Designing a nanobody against a Pseudonocardia MerR regulator

The target is a DNA-binding MerR transcriptional regulator from Pseudonocardia, or possibly one domain of it: MSDDGSVSIGQAAARSGVSAKAIRLYEARGLLPTTARTATGHRVFDAGDLEVLNFITRAKSAGLRLSEIKTVLEIQRAGRAPCGHVLGLLDDRVAEIDSTMRSLSTLRQRIIELRDRTDRGLEQSGLCSILSAADPSDGLDDDGRAR

The starting binder is a 126-residue nanobody: QVQLVESGGGLVQAGGSLRLSCAASGNIFNIDEMGWYRQTPGSQRELVATIPEDLKPSAGNTNYVDSVKGRFTISGDNAKNTVYLQMSSLKPEDTAVYYCNLFLFDTFRPKEQDYWGQGTQVTVSS

The site is mostly helical. The target's Lys21, Ala22, Leu25, Tyr26, Ala28 and Arg29 form one stretch, and its Thr57, Lys60 and Ser61 form another, which leads through a loop at Gly63 to Arg65 into Leu66 and Ser67. Its Ser19 and Arg93 also belong to the site. Numbering is sequential along each chain and follows no antibody scheme.

All structures and binding outcomes here come from a computer model, with nothing measured in the lab. Every substitution is in the nanobody, and each mutant is built on the current lead and compared with it, beginning with the starting design.

1. Phe103Leu changes a CDR3 residue whose ring rests against the target's Lys21, Ala22 and Leu25. The mutant scores below the current lead. Of those partners, leucine reaches only Ala22, which suggests that a smaller hydrophobic side chain cannot span this stretch of helix.

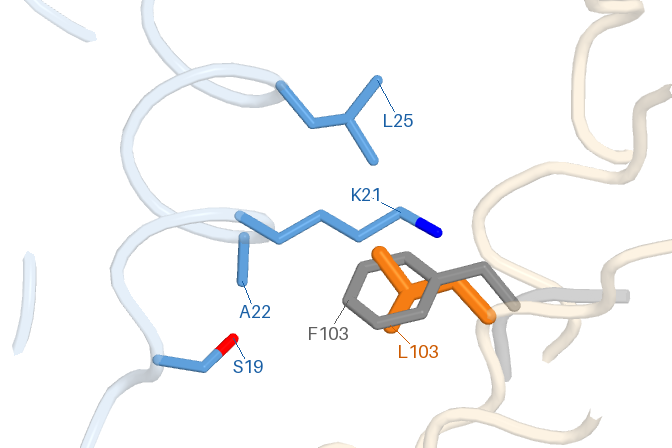
Phe103Leu is shown near Lys21, Ala22 and Leu25, with the old side chain in gray, the new one in orange and the target's residues in blue. Here and below, any dashes link polar atoms that lie close in one sampled model; only those that persist from model to model count as bonds in the text.

2. Glu33Ile replaces a CDR1 glutamate that lies against the target's Leu25 and forms a salt bridge with its Arg29. This is predicted to be severely damaging. The model finds no reliable binding arrangement, so the reason is a guess: a branched, nonpolar side chain may sit badly beside the charged arginine.

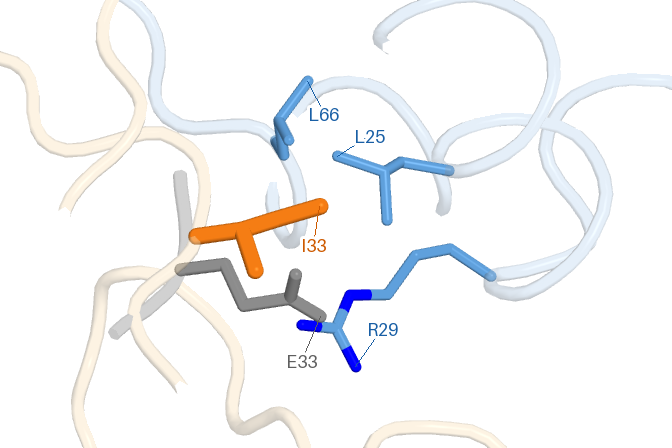
Glu33Ile is shown with the target's Leu25, Arg29 and Leu66.

3. Asp114Glu lengthens a CDR3 side chain that touches the target's Lys21 and pairs with its charge. The substitution is predicted to be tolerated, with no real gain, and is not kept. Glutamate makes the same contact and salt bridge, probably because the flexible lysine can adjust to the extra length.

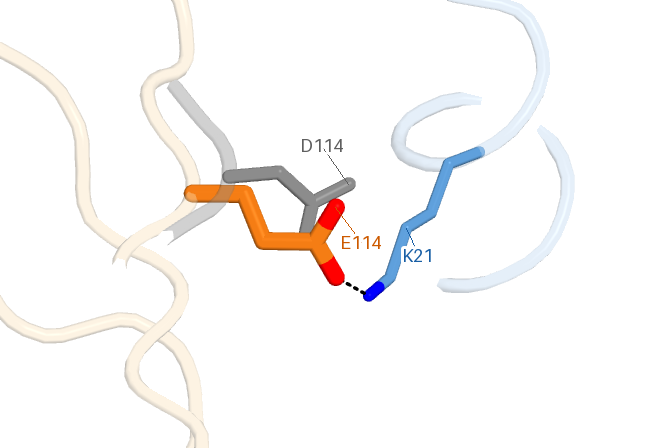
Asp114Glu is shown beside the target's Lys21.

4. Asp114Tyr puts an aromatic ring in place of that same partner of Lys21. The mutant scores below the current lead. Tyrosine still touches the lysine, but the salt bridge is gone, and the binder's Phe105 leaves the target's Thr57. The bulky ring may be nudging CDR3 out of position.

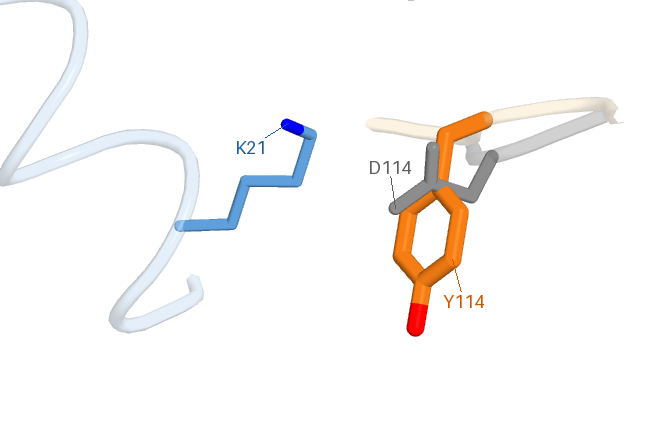
Asp114Tyr is shown beside the target's Lys21.

5. Phe105Val shrinks a CDR3 residue that covers the target's Thr57, Lys60 and Ser61. It is predicted to be damaging. Valine touches only Lys60, and the binder's Glu33, Asn101 and Glu112 lose their respective contacts with the target's Arg29, Lys21 and Ala22. Such scattered losses suggest that the ring helps seat the whole nanobody.

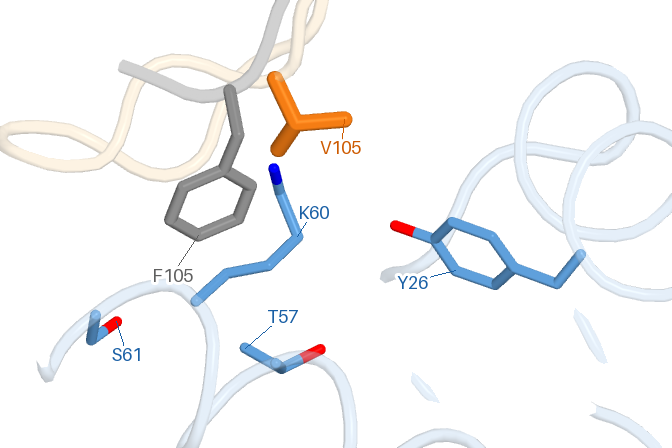
Phe105Val is shown with the target's Thr57, Lys60 and Ser61.

6. Phe103Ala cuts the ring lying over the target's Lys21, Ala22 and Leu25 back to a methyl group. This mutant scores far below the current lead, and its placement on the target is uncertain. Alanine presumably leaves bare much of the surface that phenylalanine buried.

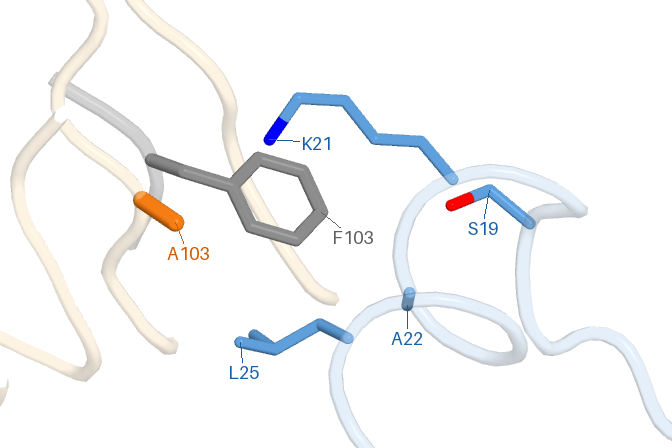
Phe103Ala is shown with the target's Lys21, Ala22 and Leu25.

7. Phe103Asp swaps the same ring for a short acid, close to the target's positively charged Lys21. The change is predicted to be severely damaging, and no dependable complex emerges. Any attraction to the lysine seems unable to repay the lost packing and the cost of placing a charge by Ala22 and Leu25.

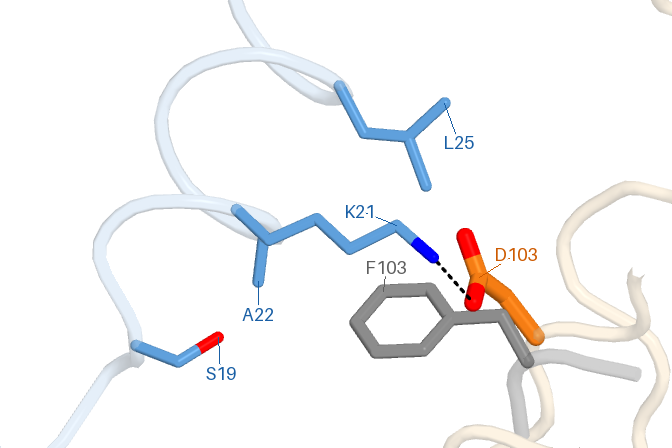
Phe103Asp is shown with the target's Lys21, Ala22 and Leu25.

8. Phe103Ile offers that helical patch a branched hydrophobic side chain in place of the ring. It scores below the current lead, though by less than alanine or aspartate did. The model cannot place this mutant confidently either. Taken together, the series suggests that hydrophobic bulk helps at 103 and that a broad, flat ring fits best.

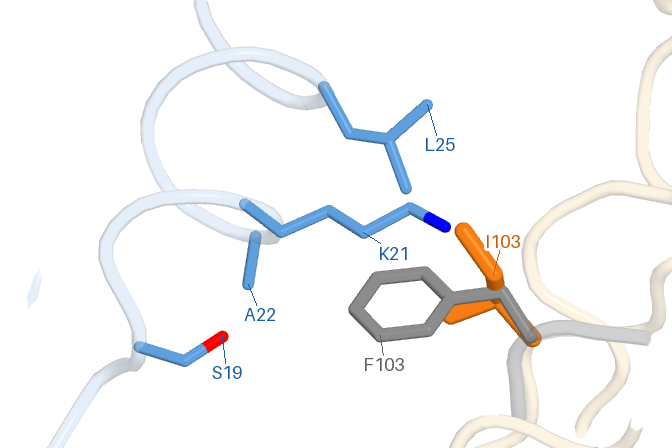
Phe103Ile is shown with the target's Lys21, Ala22 and Leu25.

9. Glu53Pro replaces a CDR2 glutamate that forms a salt bridge with the target's Arg29 and hydrogen bonds with the side chain and backbone of its Ser67. The substitution is predicted to be damaging. Proline merely grazes Arg29. It has no polar side chain to make those bonds, and it may also constrain the loop.

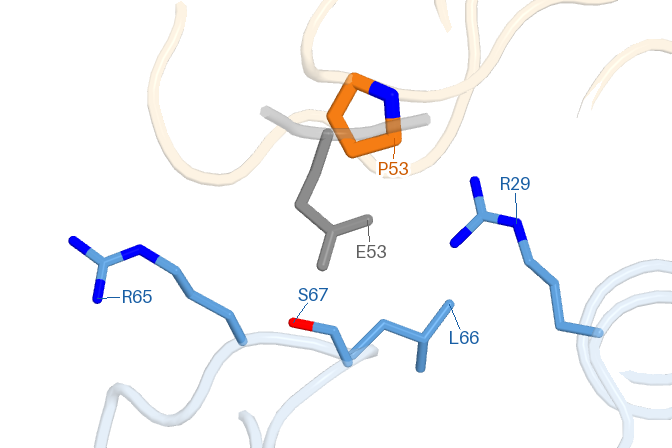
Glu53Pro is shown with the target's Arg29, Leu66 and Ser67.

10. Asn30Gln and Pro52Gly arrive together. In CDR1, Asn30 hydrogen bonds to the backbone of the target's Lys60, while in CDR2, Pro52 only brushes the target's Arg29. The pair is predicted to be advantageous, and this mutant becomes the current lead. Gln30 bonds to the backbone of the target's Gly63 instead, and Gly52 stays at the fringe of Arg29. The binder's Glu53 trades its salt bridge with Arg29 for a bond to the backbone of Leu66, and its Glu33 slips off Leu25. Longer reach at 30 or a more flexible CDR2 could explain the gain, but their contributions cannot be separated.

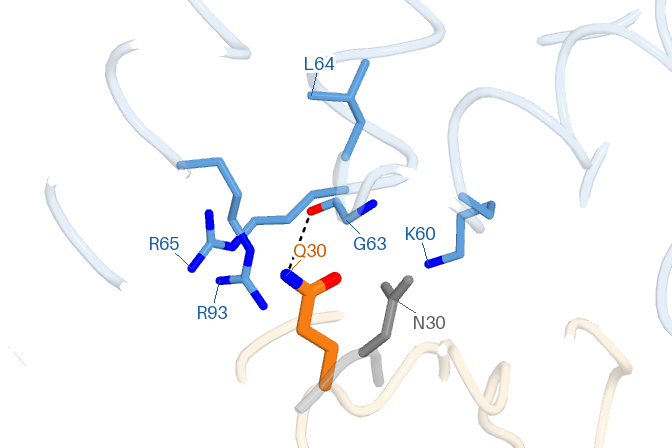
Asn30Gln is shown with the target's Lys60, Gly63 and Leu64.

11. Asp114Gln removes the charge that pairs with the target's Lys21. The mutant scores about level with the current lead and is set aside. Glutamine hardly reaches the lysine, and the binder's Asn101 and Phe103 lose their contacts with Lys21 and Ala22, respectively. Meanwhile its Gln30 meets the target's Arg65 and its Glu33 returns to Leu25. The salt bridge looks dispensable, so tyrosine's earlier problem may have been mainly its size.

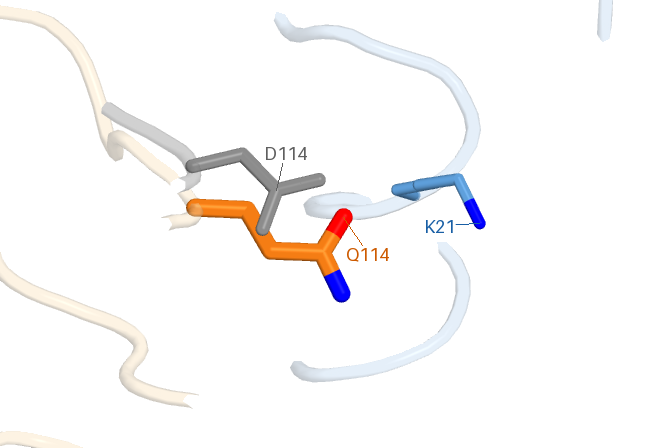
Asp114Gln is shown beside the target's Lys21.

12. Glu33Gln and Phe105Ser together replace an acid paired with the target's Arg29 and the ring over its Thr57, Lys60 and Ser61. The result scores far below the current lead. Gln33 touches Leu25 and hydrogen bonds to Arg29, but Ser105 makes only glancing contact with Lys60. The binder's Asp32 loses its hold on Arg29 and Leu66, and new hydrogen bonds to the target's Arg93 and Ser19 do not compensate. Losing the ring is a plausible cause, given the valine result, although Gln33 may share the blame.

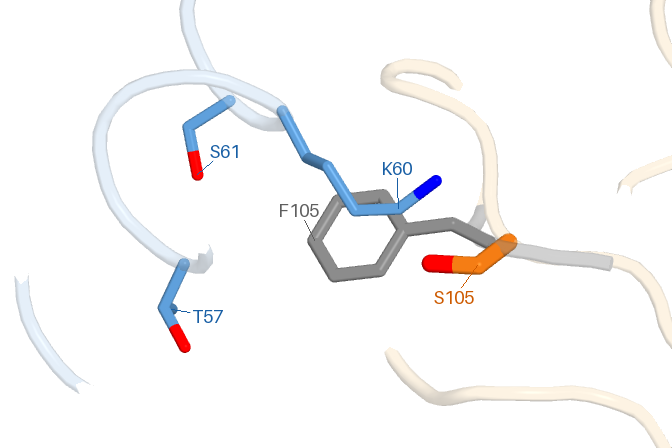
Phe105Ser is shown with the target's Thr57, Lys60 and Ser61.

13. Glu112Pro alters a CDR3 residue that sits against the target's Ala22 and hydrogen bonds to its Tyr26. It is predicted to be damaging. Proline keeps the Ala22 contact but cannot make the bond. Among other shifts, the binder's Phe103 comes away from Lys21 and its Phe105 from Ser61, so a stiffened loop may be disturbing both rings.

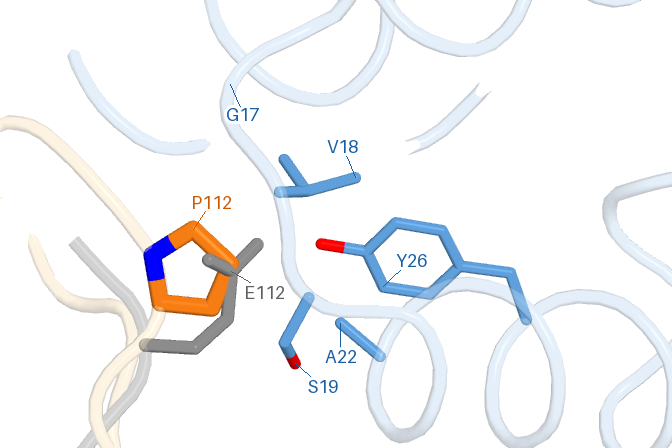
Glu112Pro is shown with the target's Ser19, Ala22 and Tyr26.

14. Asp54Leu replaces a CDR2 aspartate that forms a salt bridge with the target's Arg65. The change is predicted to be tolerated but brings no advantage, so Asp54 stays. Leucine leans against the arginine, as does the binder's Glu53, while small gains and losses occur elsewhere. Packing along the long arginine side chain may be worth about as much as pairing with its charge.

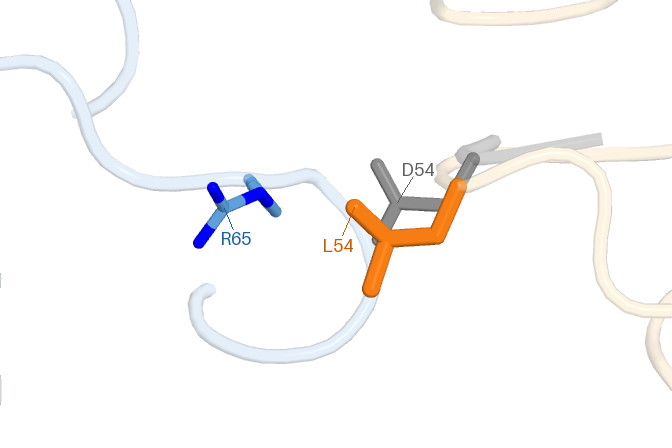
Asp54Leu is shown beside the target's Arg65.

15. Gly52Tyr adds a large ring where glycine scarcely meets the target's Arg29. The mutant scores above the current lead and takes its place. Tyrosine nestles against the target's Leu25, Arg29 and Leu66. Arg29 loses its salt bridge with the binder's Glu33 and its hydrogen bond to the backbone of Asp32, but gains one to the backbone of the binder's Gly60. Filling this largely hydrophobic space appears to outweigh the polar losses.

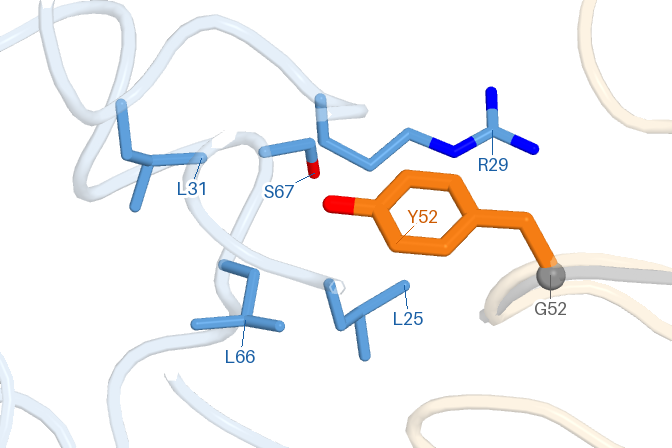
Gly52Tyr is shown with the target's Leu25, Arg29 and Leu66.

16. Glu112Trp exchanges the acid that contacts the target's Ala22 and Tyr26 for the largest aromatic side chain. It is predicted to be advantageous, making this mutant the current lead. Tryptophan retains a hydrogen bond to Tyr26 and spreads across Ala22, Leu25, Tyr26, Lys60 and Leu66. The binder's Tyr52 and Asp32 give up Leu66, its Glu53 regains the salt bridge with Arg29, and its Phe29 meets the target's Arg93. The likely benefit is that the indole ring bridges both sides of the site while still supplying a polar partner for Tyr26.

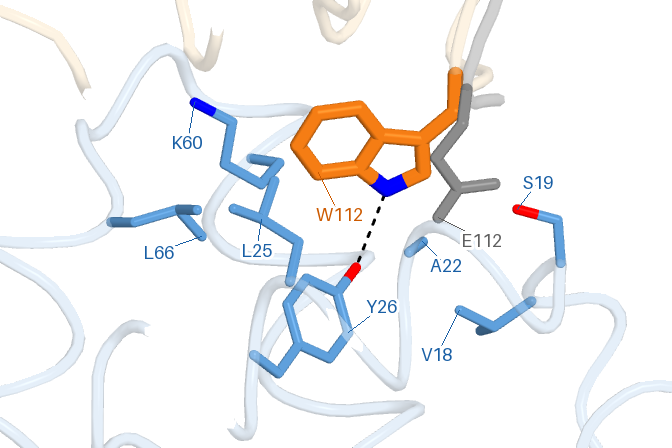
Glu112Trp is shown with the target's Ala22, Leu25, Tyr26, Lys60 and Leu66.

17. Leu55Gly removes a CDR2 side chain that has no lasting contact with the target. The substitution is predicted to be tolerated, leaving the current lead in place. Glycine makes no consistent contact either, so this position probably contributes little to the interface.

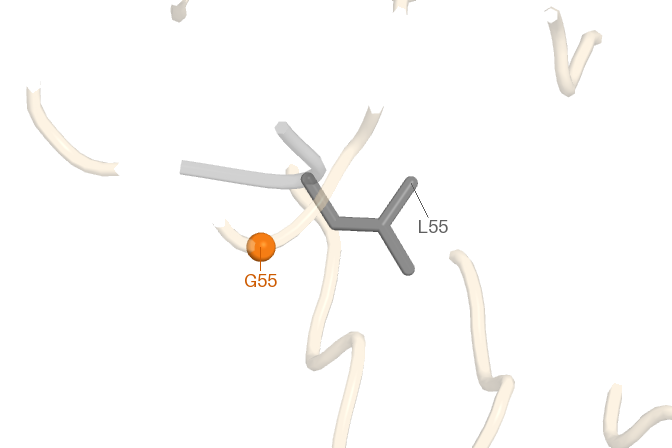
Leu55Gly is shown with no target residue close enough to draw.

The best design overall is mutant 16, which carries Asn30Gln, Pro52Tyr (by way of glycine) and Glu112Trp. It scores far above the starting design, and its predicted interface is confident.

Its sequence is: QVQLVESGGGLVQAGGSLRLSCAASGNIFQIDEMGWYRQTPGSQRELVATIYEDLKPSAGNTNYVDSVKGRFTISGDNAKNTVYLQMSSLKPEDTAVYYCNLFLFDTFRPKWQDYWGQGTQVTVSS

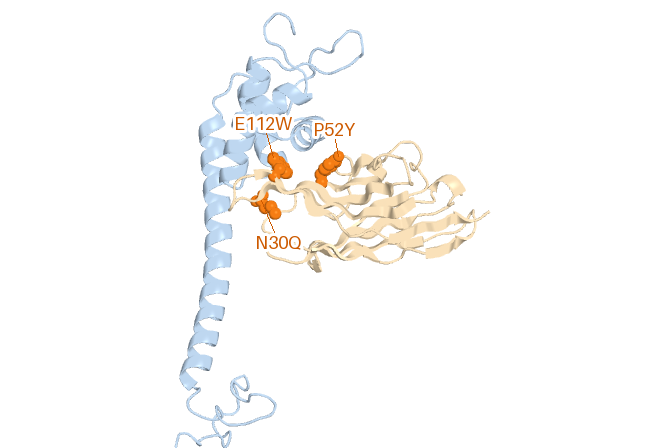
The final complex is shown with the target in pale blue, the binder in pale orange and the side chains that differ from the start as orange spheres.

For this target, the predictions favor a core of aromatic side chains. The binder's Phe103 covers the target's Lys21, Ala22 and Leu25, and its Phe105 covers Thr57, Lys60 and Ser61. Its Trp112 spans the site while bonding to Tyr26, and its Tyr52 lies against Leu25 and Arg29.

Around that core, the modelled interface favors polar residues that meet the target's basic side chains and exposed backbone. The binder's Glu53 engages Arg29, Leu66 and Ser67, and its Glu33 is worth retaining even though it ends up without its salt bridge. Its Gln30 reaches Gly63, though it was never tested alone, and its Asp32 and Asn101, never varied, bond to Lys60 and Lys21, respectively. There is more freedom at binder positions 54 and 55, and 114 accepts aspartate, glutamate or glutamine. The predictions argue against smaller or charged residues at 103, shrinking 105, isoleucine at 33, proline at 53 or 112, and tyrosine at 114.